# A nanobody around a tryptophan of a DUF2442 protein

A helical tryptophan, ringed by nanobody side chains, was the most distinctive residue of this site on a bacterial DUF2442 domain-containing protein. All structures and outcomes described here came from computed predictions of the interface, not from measurements.

Target sequence: MPISAIARDPTAVEVTVTDDRLVVVLADGREIAAPLVWFPRLIEASAEARGNWRLIGRGQGIHWPDIDEDVSVASLLKAS

Starting nanobody: QVQLQESGGGLVQAGGSLRLSCAASGRITSDYIFGWFRQAPGTEREFVAAILLRTGTTYYADSVKGRFTISIDKAKNTVYLQMNSLKPEDTAVYYCAAKDARDSNLDNVYWGQGTQVTVSS

This is the structural model for those sequences.
Amino acid sequence: MPISAIARDPTAVEVTVTDDRLVVVLADGREIAAPLVWFPRLIEASAEARGNWRLIGRGQGIHWPDIDEDVSVASLLKAS
Amino acid sequence: QVQLQESGGGLVQAGGSLRLSCAASGRITSDYIFGWFRQAPGTEREFVAAILLRTGTTYYADSVKGRFTISIDKAKNTVYLQMNSLKPEDTAVYYCAAKDARDSNLDNVYWGQGTQVTVSS
């Protein structure tokens, strides 16, 4: 039976933009969120652009090419 | 580099109104976002309203839409939150916050010390 002694792994695996939050699921199972108000490019973006995100830095960052927005996972962890 | 001071909190009856003020000082450019957040004991701090200084565009949490209005007096660098039709669930410490919109680093959000709003039934 694999023992998942989860070392913290603060890399993103999934990203959701809701009406009021940026929500990121980490490889270690944590879910972190930040108020969307701090990301005006995401607030003003279409639903399509919000959903068009890519992981960068092996999941240490998130990039939205349609709006040229970058968010680091480390920054989200400090804010949450 | 930016300092924020809230005022205007207090005790008010349900259905009443209150206006919060946030005086901002320091290096503030037209690229700043100002916001109001609130936190009740035992809960997470939640977004209430925000205004983009450059465009005047405003944003509201669903729970306050139609009841709260954010505005800014640019000459005084003062942000206001007009709160109407107050409900007991609006009871919280209200915090003013500000951030350069072009800075994606959330470590650079400035916060005030908060002002208590209490809505009695």
């Amino acid at each position: 039976m694999p023992i998942s002694a989860i070392a913290r792994d603060p890399t993103a695996v999934e990203v959701t933009v809701t009406d009021d939050r940026l929500v990121v699921v980490l490889a270690d199972g944590r879910e972190i969120a930040a108020p969307l108000v701090w990301f005006p490019r995401l607030i003003e973006a279409s639903a399509e652009a919000r959903g068009n995100w890519r992981l960068i830095g092996r999941g240490q960052g998130i990039h939205w090419p349609d709006i040229d927005e970058d968010v680091s996972v480390a920054s989200l962890l400090k804010a949450s | 580099q930016v300092q924020l001071q809230e005022s205007g909190g207090g005790l008010v009856q349900a259905g009443g109104s209150l206006r919060l003020s946030c005086a901002a000082s320091g290096r503030i450019t037209s690229d700043y976002i100002f916001g109001w957040f609130r936190q009740a004991p035992g809960t997470e701090r939640e977004f209430v309203a925000a205004i983009l200084l450059r465009t005047g565009t405003t944003y509201y949490a669903d729970s306050v839409k139609g009841r709260f209005t954010i505005s800014i007096d640019k000459a005084k660098n003062t942000v206001y939150l007009q709160m109407n039709s107050l409900k007991p669930e609006d009871t919280a410490v209200y915090y003013c916050a500000a951030k350069d919109a072009r800075d994606s680093n959330l470590d650079n959000v400035y916060w005030g010390q908060g002002t208590q709003v209490t809505v009695s039934s």

With each chain numbered sequentially, that tryptophan was Trp38. It initially touched binder residues Ile33 in CDR1, Phe37 and Trp111 in the framework, and Ala97, Lys99, Leu106 and Val109 in CDR3. Each variant was made from, and compared with, the current lead, the best design up to that point.

## The rim of the tryptophan site

The first variant combined Ile33→Val, Tyr59→Phe and Lys99→Arg. Ile33 had touched target Trp38 and Pro40, Tyr59 had touched target Ile43 and hydrogen-bonded to its neighbour Glu44, and Lys99 had lain against Trp38 and hydrogen-bonded to its backbone. With these substitutions, the nanobody was predicted to bind worse. No reliable pose emerged, and the loss could not be assigned to one change.

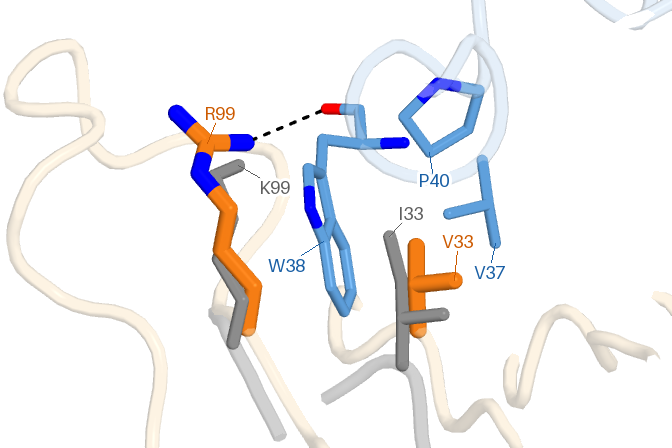
Ile33→Val and Lys99→Arg are shown with old side chains in gray, new ones in orange, and target Val37, Trp38 and Pro40 in blue. These views use one predicted model apiece and draw its polar contacts as dashes; the text goes by what most predictions agree on, which may be fewer bonds.

Ile33→Leu alone moved the branch point of the side chain beside target Trp38 and Pro40. This variant was expected to bind about as strongly, and the current lead stayed. Leucine touched target Val37 and Trp38, apparently trading one nonpolar contact for a comparable one.

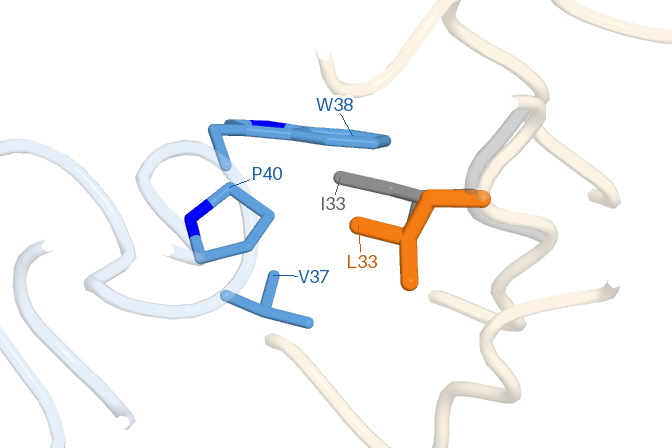
Ile33→Leu is shown beside target Val37, Trp38 and Pro40.

Arg102→Tyr and Val109→Ile changed, respectively, a residue with no steady contact and one resting on target Trp38. Together they yielded a tighter predicted binder, which became the current lead. Tyr102 lay against target Arg41, while Ile109 kept the Trp38 contact. Replacing a positive charge near arginine with an aromatic ring may have helped, as may isoleucine's extra carbon, but neither change was tested alone.

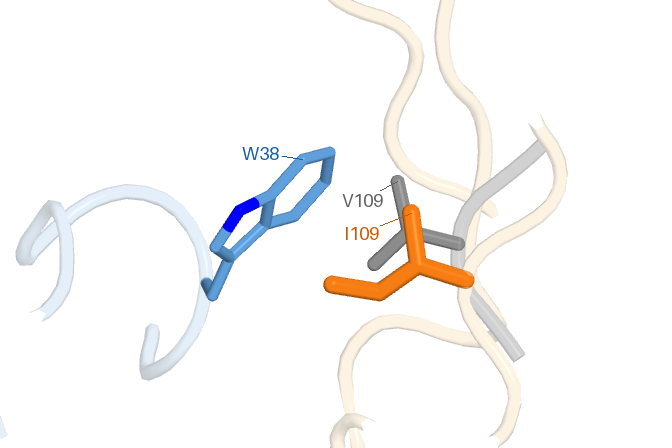
Val109→Ile is shown beside target Trp38.

## CDR3 against the target backbone

Lys99→Arg was next made alone, replacing the lysine that lay along target Trp38 and bonded to its backbone. Predicted binding worsened. Arginine kept both interactions, but binder Ser104 lost its hydrogen bonds to target Glu69 and the Asp70 backbone, and binder Leu106 lost contact with Trp38. The broader guanidinium group probably fitted only at the expense of the surrounding loop.

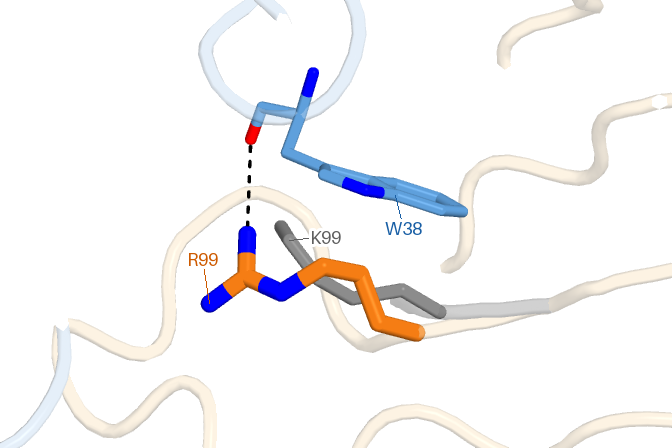
Lys99→Arg is shown beside target Trp38.

Lys99→Leu put a purely nonpolar side chain at the same Trp38 contact. The variant's computed affinity decreased sharply, and it could not be placed reliably on the target. Leucine's side chain cannot donate a hydrogen bond, so the two results suggested that this position needed a donor that was also slender.

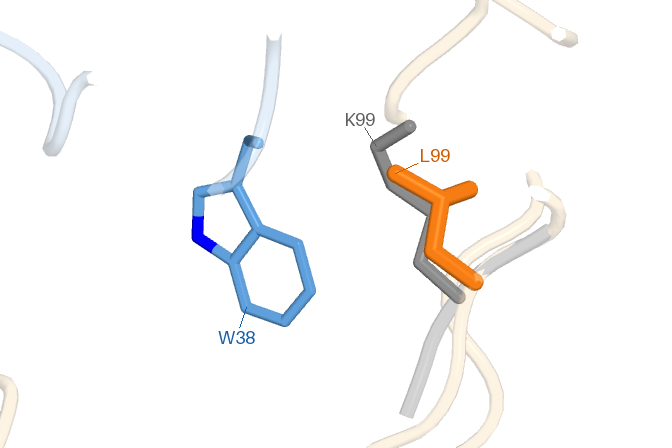
Lys99→Leu is shown beside target Trp38.

Ile33→Asn, Ser104→Val and Leu106→Ile came together. In the current lead, Ile33 touched target Val37 and Trp38, Ser104 bonded to target Glu69 and Asp70, and Leu106 sat among target Trp38, Phe39 and Ala79, its backbone bonded to Ser75. The prediction was that these changes would severely compromise binding. No dependable pose remained, although lost hydrogen bonds and poorer nonpolar packing were both plausible causes.

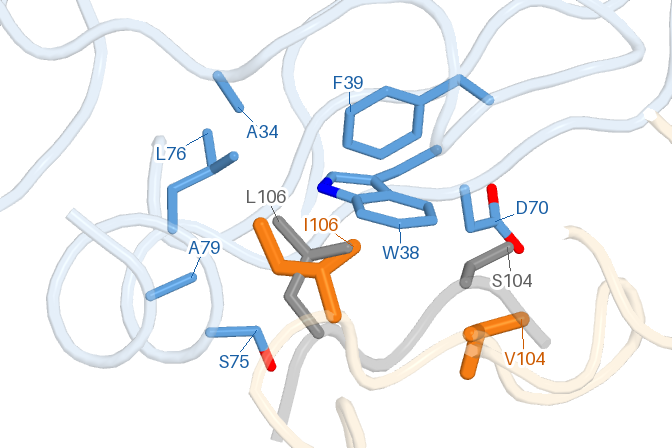
Leu106→Ile and Ser104→Val are shown with target residues including Trp38, Phe39, Asp70 and Ala79.

Lys99→Val and Leu106→Tyr replaced the donor to the target's Trp38 backbone and the leucine beside its Trp38, Phe39 and Ala79. With both made, the nanobody was predicted to bind far worse, and its placement was uncertain. Valine lacked the donor group, and tyrosine may have been too large for leucine's niche.

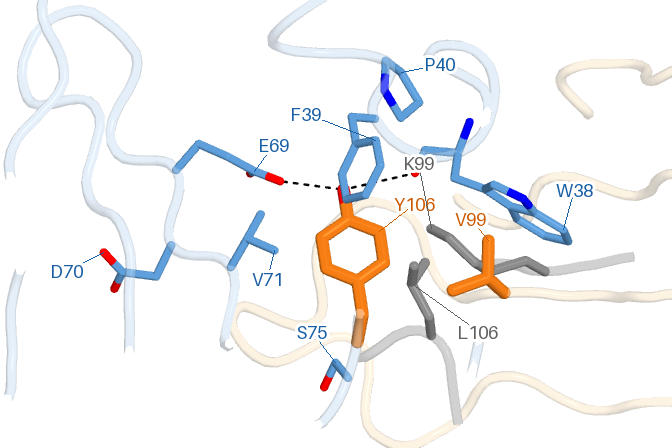
Leu106→Tyr and Lys99→Val are shown with target residues including Trp38, Phe39 and Ser75.

## The flanks and base of CDR3

Ala50→Pro, Ser104→Arg and Asp107→Tyr altered an alanine grazing target Val37, the serine bonded to target Glu69 and Asp70, and an aspartate salt-bridged to target Lys78. This variant was expected to bind much less strongly. It gave no trustworthy pose. Removal of the charge pair, crowding by arginine or backbone strain from proline could each have contributed.

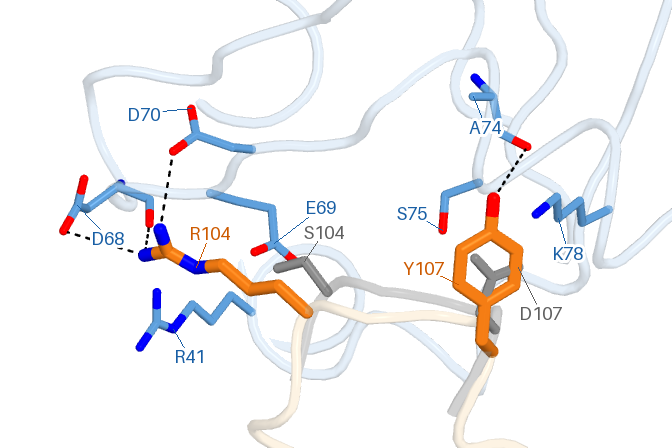
Ser104→Arg and Asp107→Tyr are shown with target residues including Glu69, Asp70 and Lys78.

Ala98→Pro, applied to a residue that only brushed target Trp38, yielded a looser predicted binder. Proline made no steady contact. So small a change in contacts explained little, but proline's rigid ring and missing amide hydrogen may have disturbed the base of CDR3.

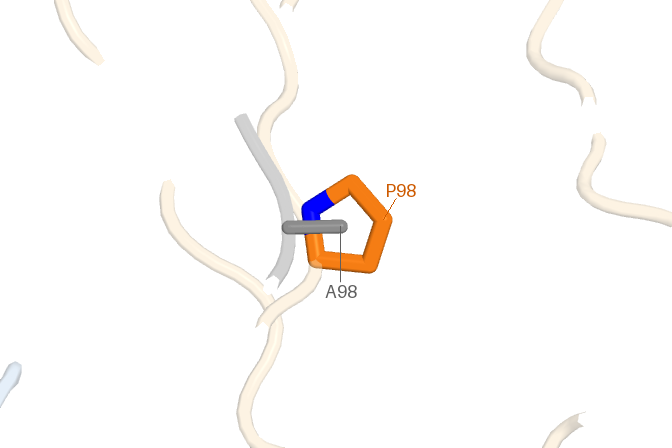
Ala98→Pro is shown with no target residue near enough to be drawn.

Asp107→Glu lengthened the acidic side chain that rested against target Lys78 and formed a salt bridge with it. Here predicted binding improved, and the variant became the current lead. Glutamate kept both interactions and also reached target Ser75. Elsewhere, binder Tyr102 gained contact with target Pro40, while binder Leu106 lost its backbone hydrogen bond to Ser75. The extra methylene probably let the loop settle differently without breaking the charge pair.

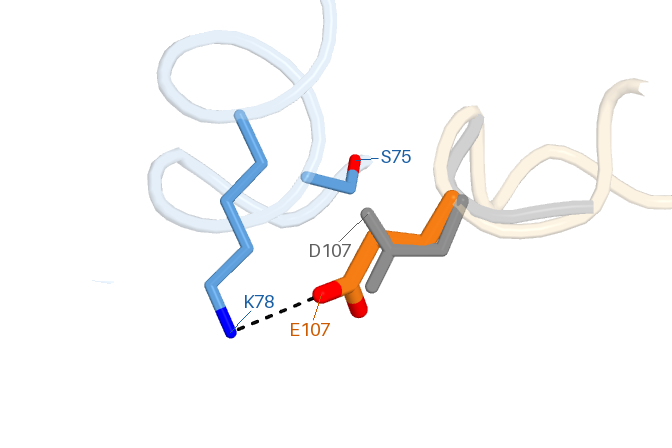
Asp107→Glu is shown beside target Ser75 and Lys78.

## The nonpolar patch from Val37 to Pro40

Tyr59→Leu, Ala98→Met and Ala101→Ile changed a tyrosine lying on target Val37 and Ile43 and two alanines that skimmed Trp38, the latter also Pro40. Computed affinity fell steeply. Leu59 touched target Leu36, Val37 and Ile43, Ile101 touched Pro40, and Met98 found no steady partner. Binder Phe37 and Ala50 gained packing on Val37, as did binder Leu52 on target Glu44. However, binder Lys99 lost its hydrogen bond, and Tyr102 left target Pro40 and Arg41. The added packing apparently could not repay those losses.

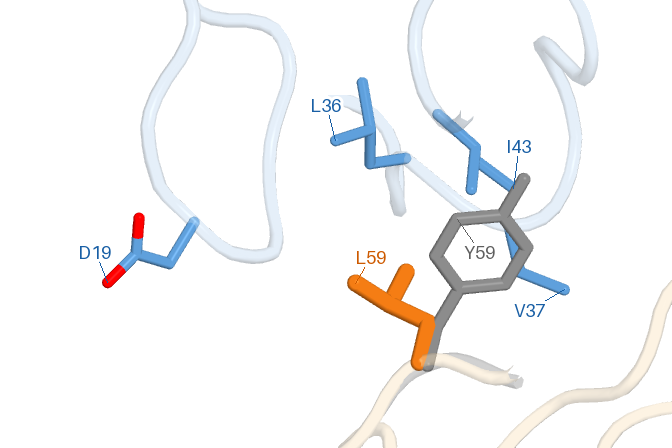
Tyr59→Leu is shown near target Leu36, Val37 and Ile43, with the old binder laid onto the new pose.

Ile33→Phe and Asn105→Leu replaced one residue against target Trp38 and another in marginal contact with target Ser75. The pair was predicted to compromise binding badly, and no reliable pose was found. Since leucine had been tolerated at position 33, the larger ring may have crowded Trp38, although the change at 105 could also have been responsible.

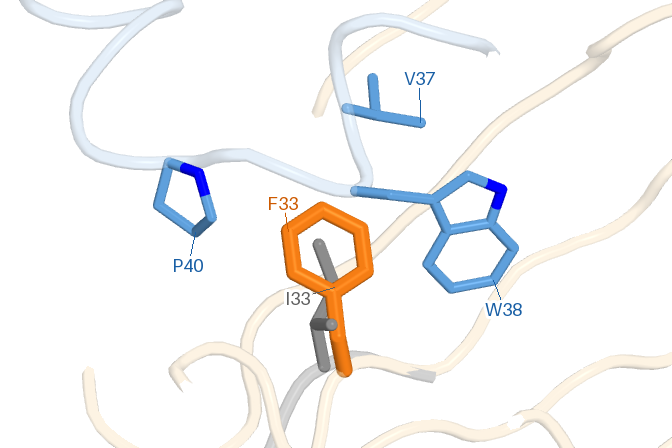
Ile33→Phe is shown beside target Val37, Trp38 and Pro40.

Lys99→Tyr, Tyr102→Met and Leu106→Pro all fell in CDR3. Lys99 had bonded to target Trp38, Tyr102 had covered target Pro40 and Arg41, and Leu106 had nestled among target Trp38, Phe39, Leu76 and Ala79. With these changes, the nanobody was predicted to bind far worse. Its position was unresolved, perhaps because several supports for the loop had been altered at once.

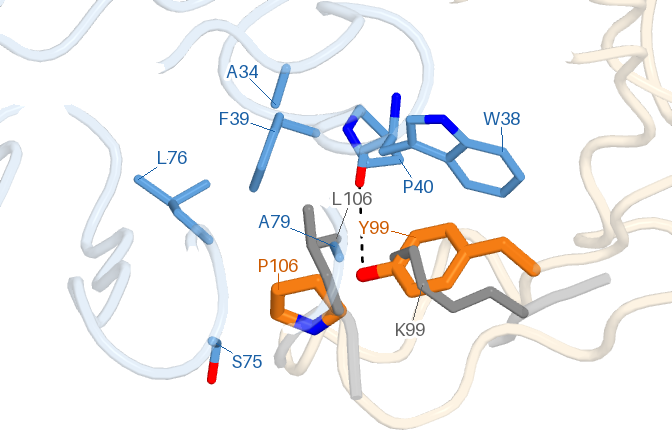
Leu106→Pro and Lys99→Tyr are shown with target residues including Trp38, Phe39, Leu76 and Ala79.

Lys99→Tyr was then paired with Asn105→Asp, changing the lysine bonded to target Trp38 and the asparagine grazing target Ser75. This variant was expected to bind much more weakly and also lacked a dependable pose. A rigid ring probably could not reproduce lysine's flexible reach, though an effect of the new negative charge could not be excluded.

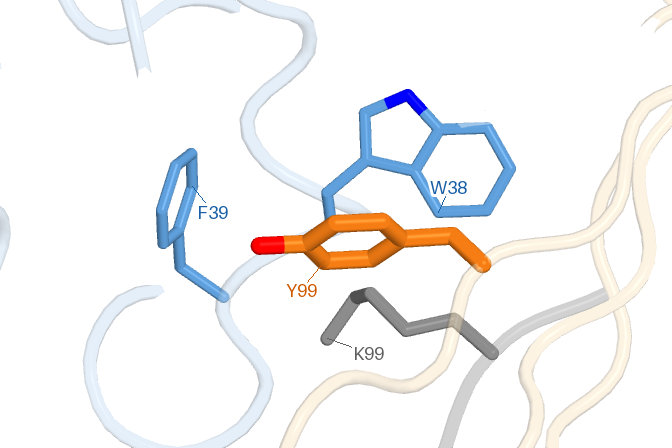
Lys99→Tyr is shown beside target Trp38 and Phe39.

Ala97→Gly, Tyr102→Arg and Leu106→Glu altered a methyl group on target Trp38, the ring on target Pro40 and Arg41, and the leucine among target Trp38, Phe39, Leu76 and Ala79. They yielded a far looser predicted binder, with no trustworthy placement. Putting a carboxylate in a nonpolar niche was a likely cost, but its share was not isolated.

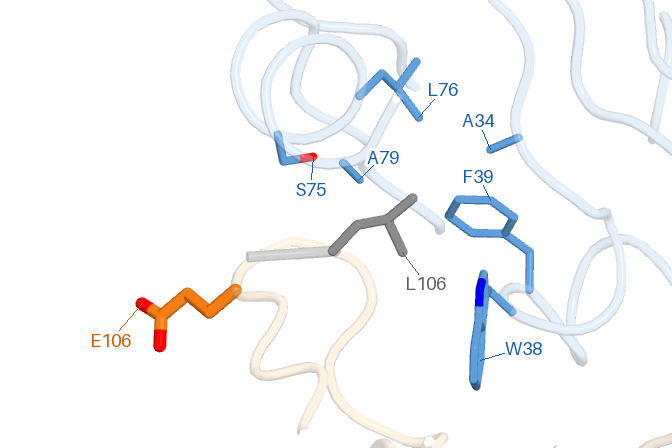
Leu106→Glu is shown near target Trp38, Phe39, Leu76 and Ala79, with the variant laid onto the earlier design's pose.

## CDR1, CDR2 and the interface edge

Ile33→Leu, Leu53→Ser and Asp100→Leu changed one residue touching target Trp38 and two with no steady contact. Computed affinity increased, and the variant became the current lead. Leu33 touched target Val37 as well as Trp38, and binder Trp111 regained contact with Trp38, while Ser53 and Leu100 made no steady contact. Because Ile33→Leu alone had been neutral in the starting design, the gain may have depended on the intervening substitutions or on indirect effects on loop shape.

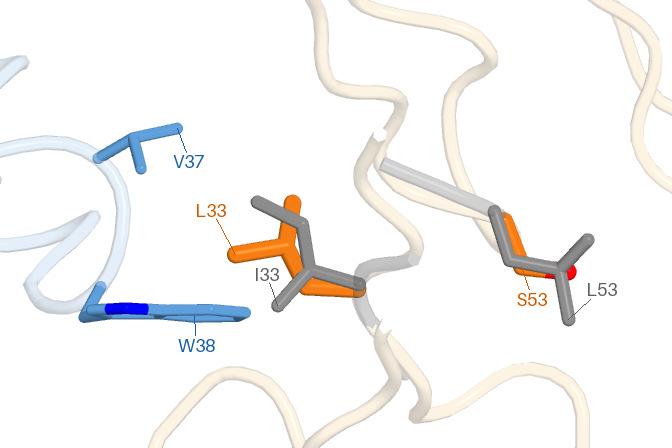
Ile33→Leu and Leu53→Ser are shown with target Val37 and Trp38.

Leu52→Lys, Thr55→Ser and Glu107→Leu replaced a leucine brushing target Pro40, a threonine without steady contact, and the glutamate, which by then rested on target Lys78 without a steady salt bridge. The prediction was that binding would be compromised. Lys52 formed a salt bridge with target Glu44, Leu107 touched target Ser75, Lys78 and Ala79, and Ser55 found no partner. These contacts did not explain the decline, although losing the negative charge near Lys78 may have mattered.

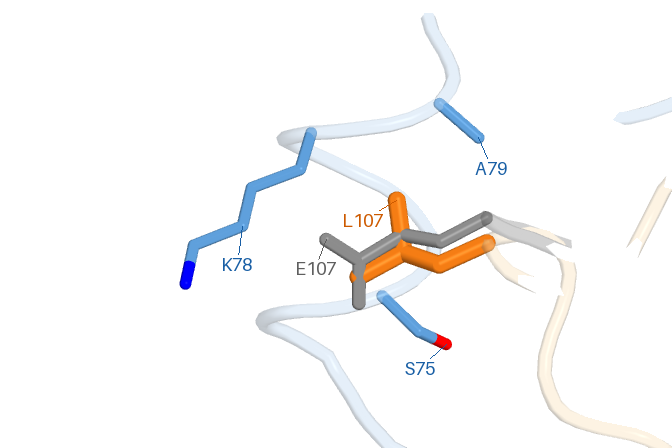
Glu107→Leu is shown beside target Ser75, Lys78 and Ala79.

## The whole interface

The best design carried Ile33→Leu, Leu53→Ser, Asp100→Leu, Arg102→Tyr, Asp107→Glu and Val109→Ile. It was predicted to bind far better than the starting nanobody, with a confidently modelled interface.

Final sequence: QVQLQESGGGLVQAGGSLRLSCAASGRITSDYLFGWFRQAPGTEREFVAAILSRTGTTYYADSVKGRFTISIDKAKNTVYLQMNSLKPEDTAVYYCAAKLAYDSNLENIYWGQGTQVTVSS

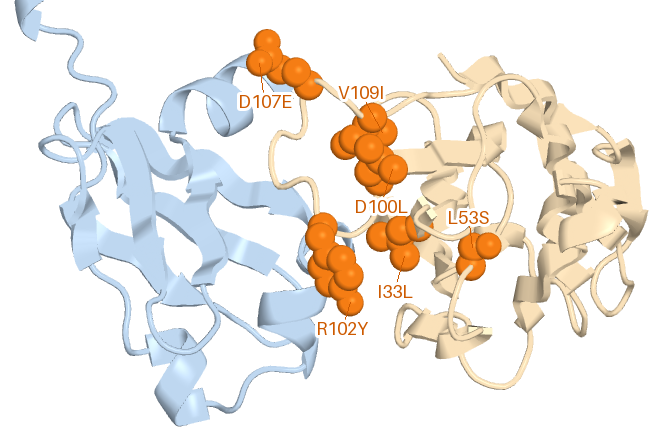
The final complex is shown with the target in pale blue, the binder in pale orange, and side chains that differ from the start as orange spheres.

The predictions favored a largely nonpolar enclosure for target Trp38, built from binder Leu33, Phe37, Ala97, Leu106, Ile109 and Trp111. Binder Phe47 and Tyr59 extended it over target Val37, the tyrosine also reaching Ile43. The clearest preference was for lysine at binder position 99, lying along Trp38 and bonding to its backbone, since neither arginine nor leucine could stand in for it.

Around this core, the favored designs had leucine or isoleucine at 33, tyrosine at 102 against target Pro40 and Arg41, serine at 104 bonded to the target's Asp70 backbone, leucine at 106 in its nonpolar niche, and glutamate at 107 beside target Lys78. The preferences at 102, 104 and 106 rested on combined substitutions and were less certain. The predictions argued against replacing Lys99, placing proline at 98, or gaining extra nonpolar contacts at the cost of the hydrogen bonds between CDR3 and the target.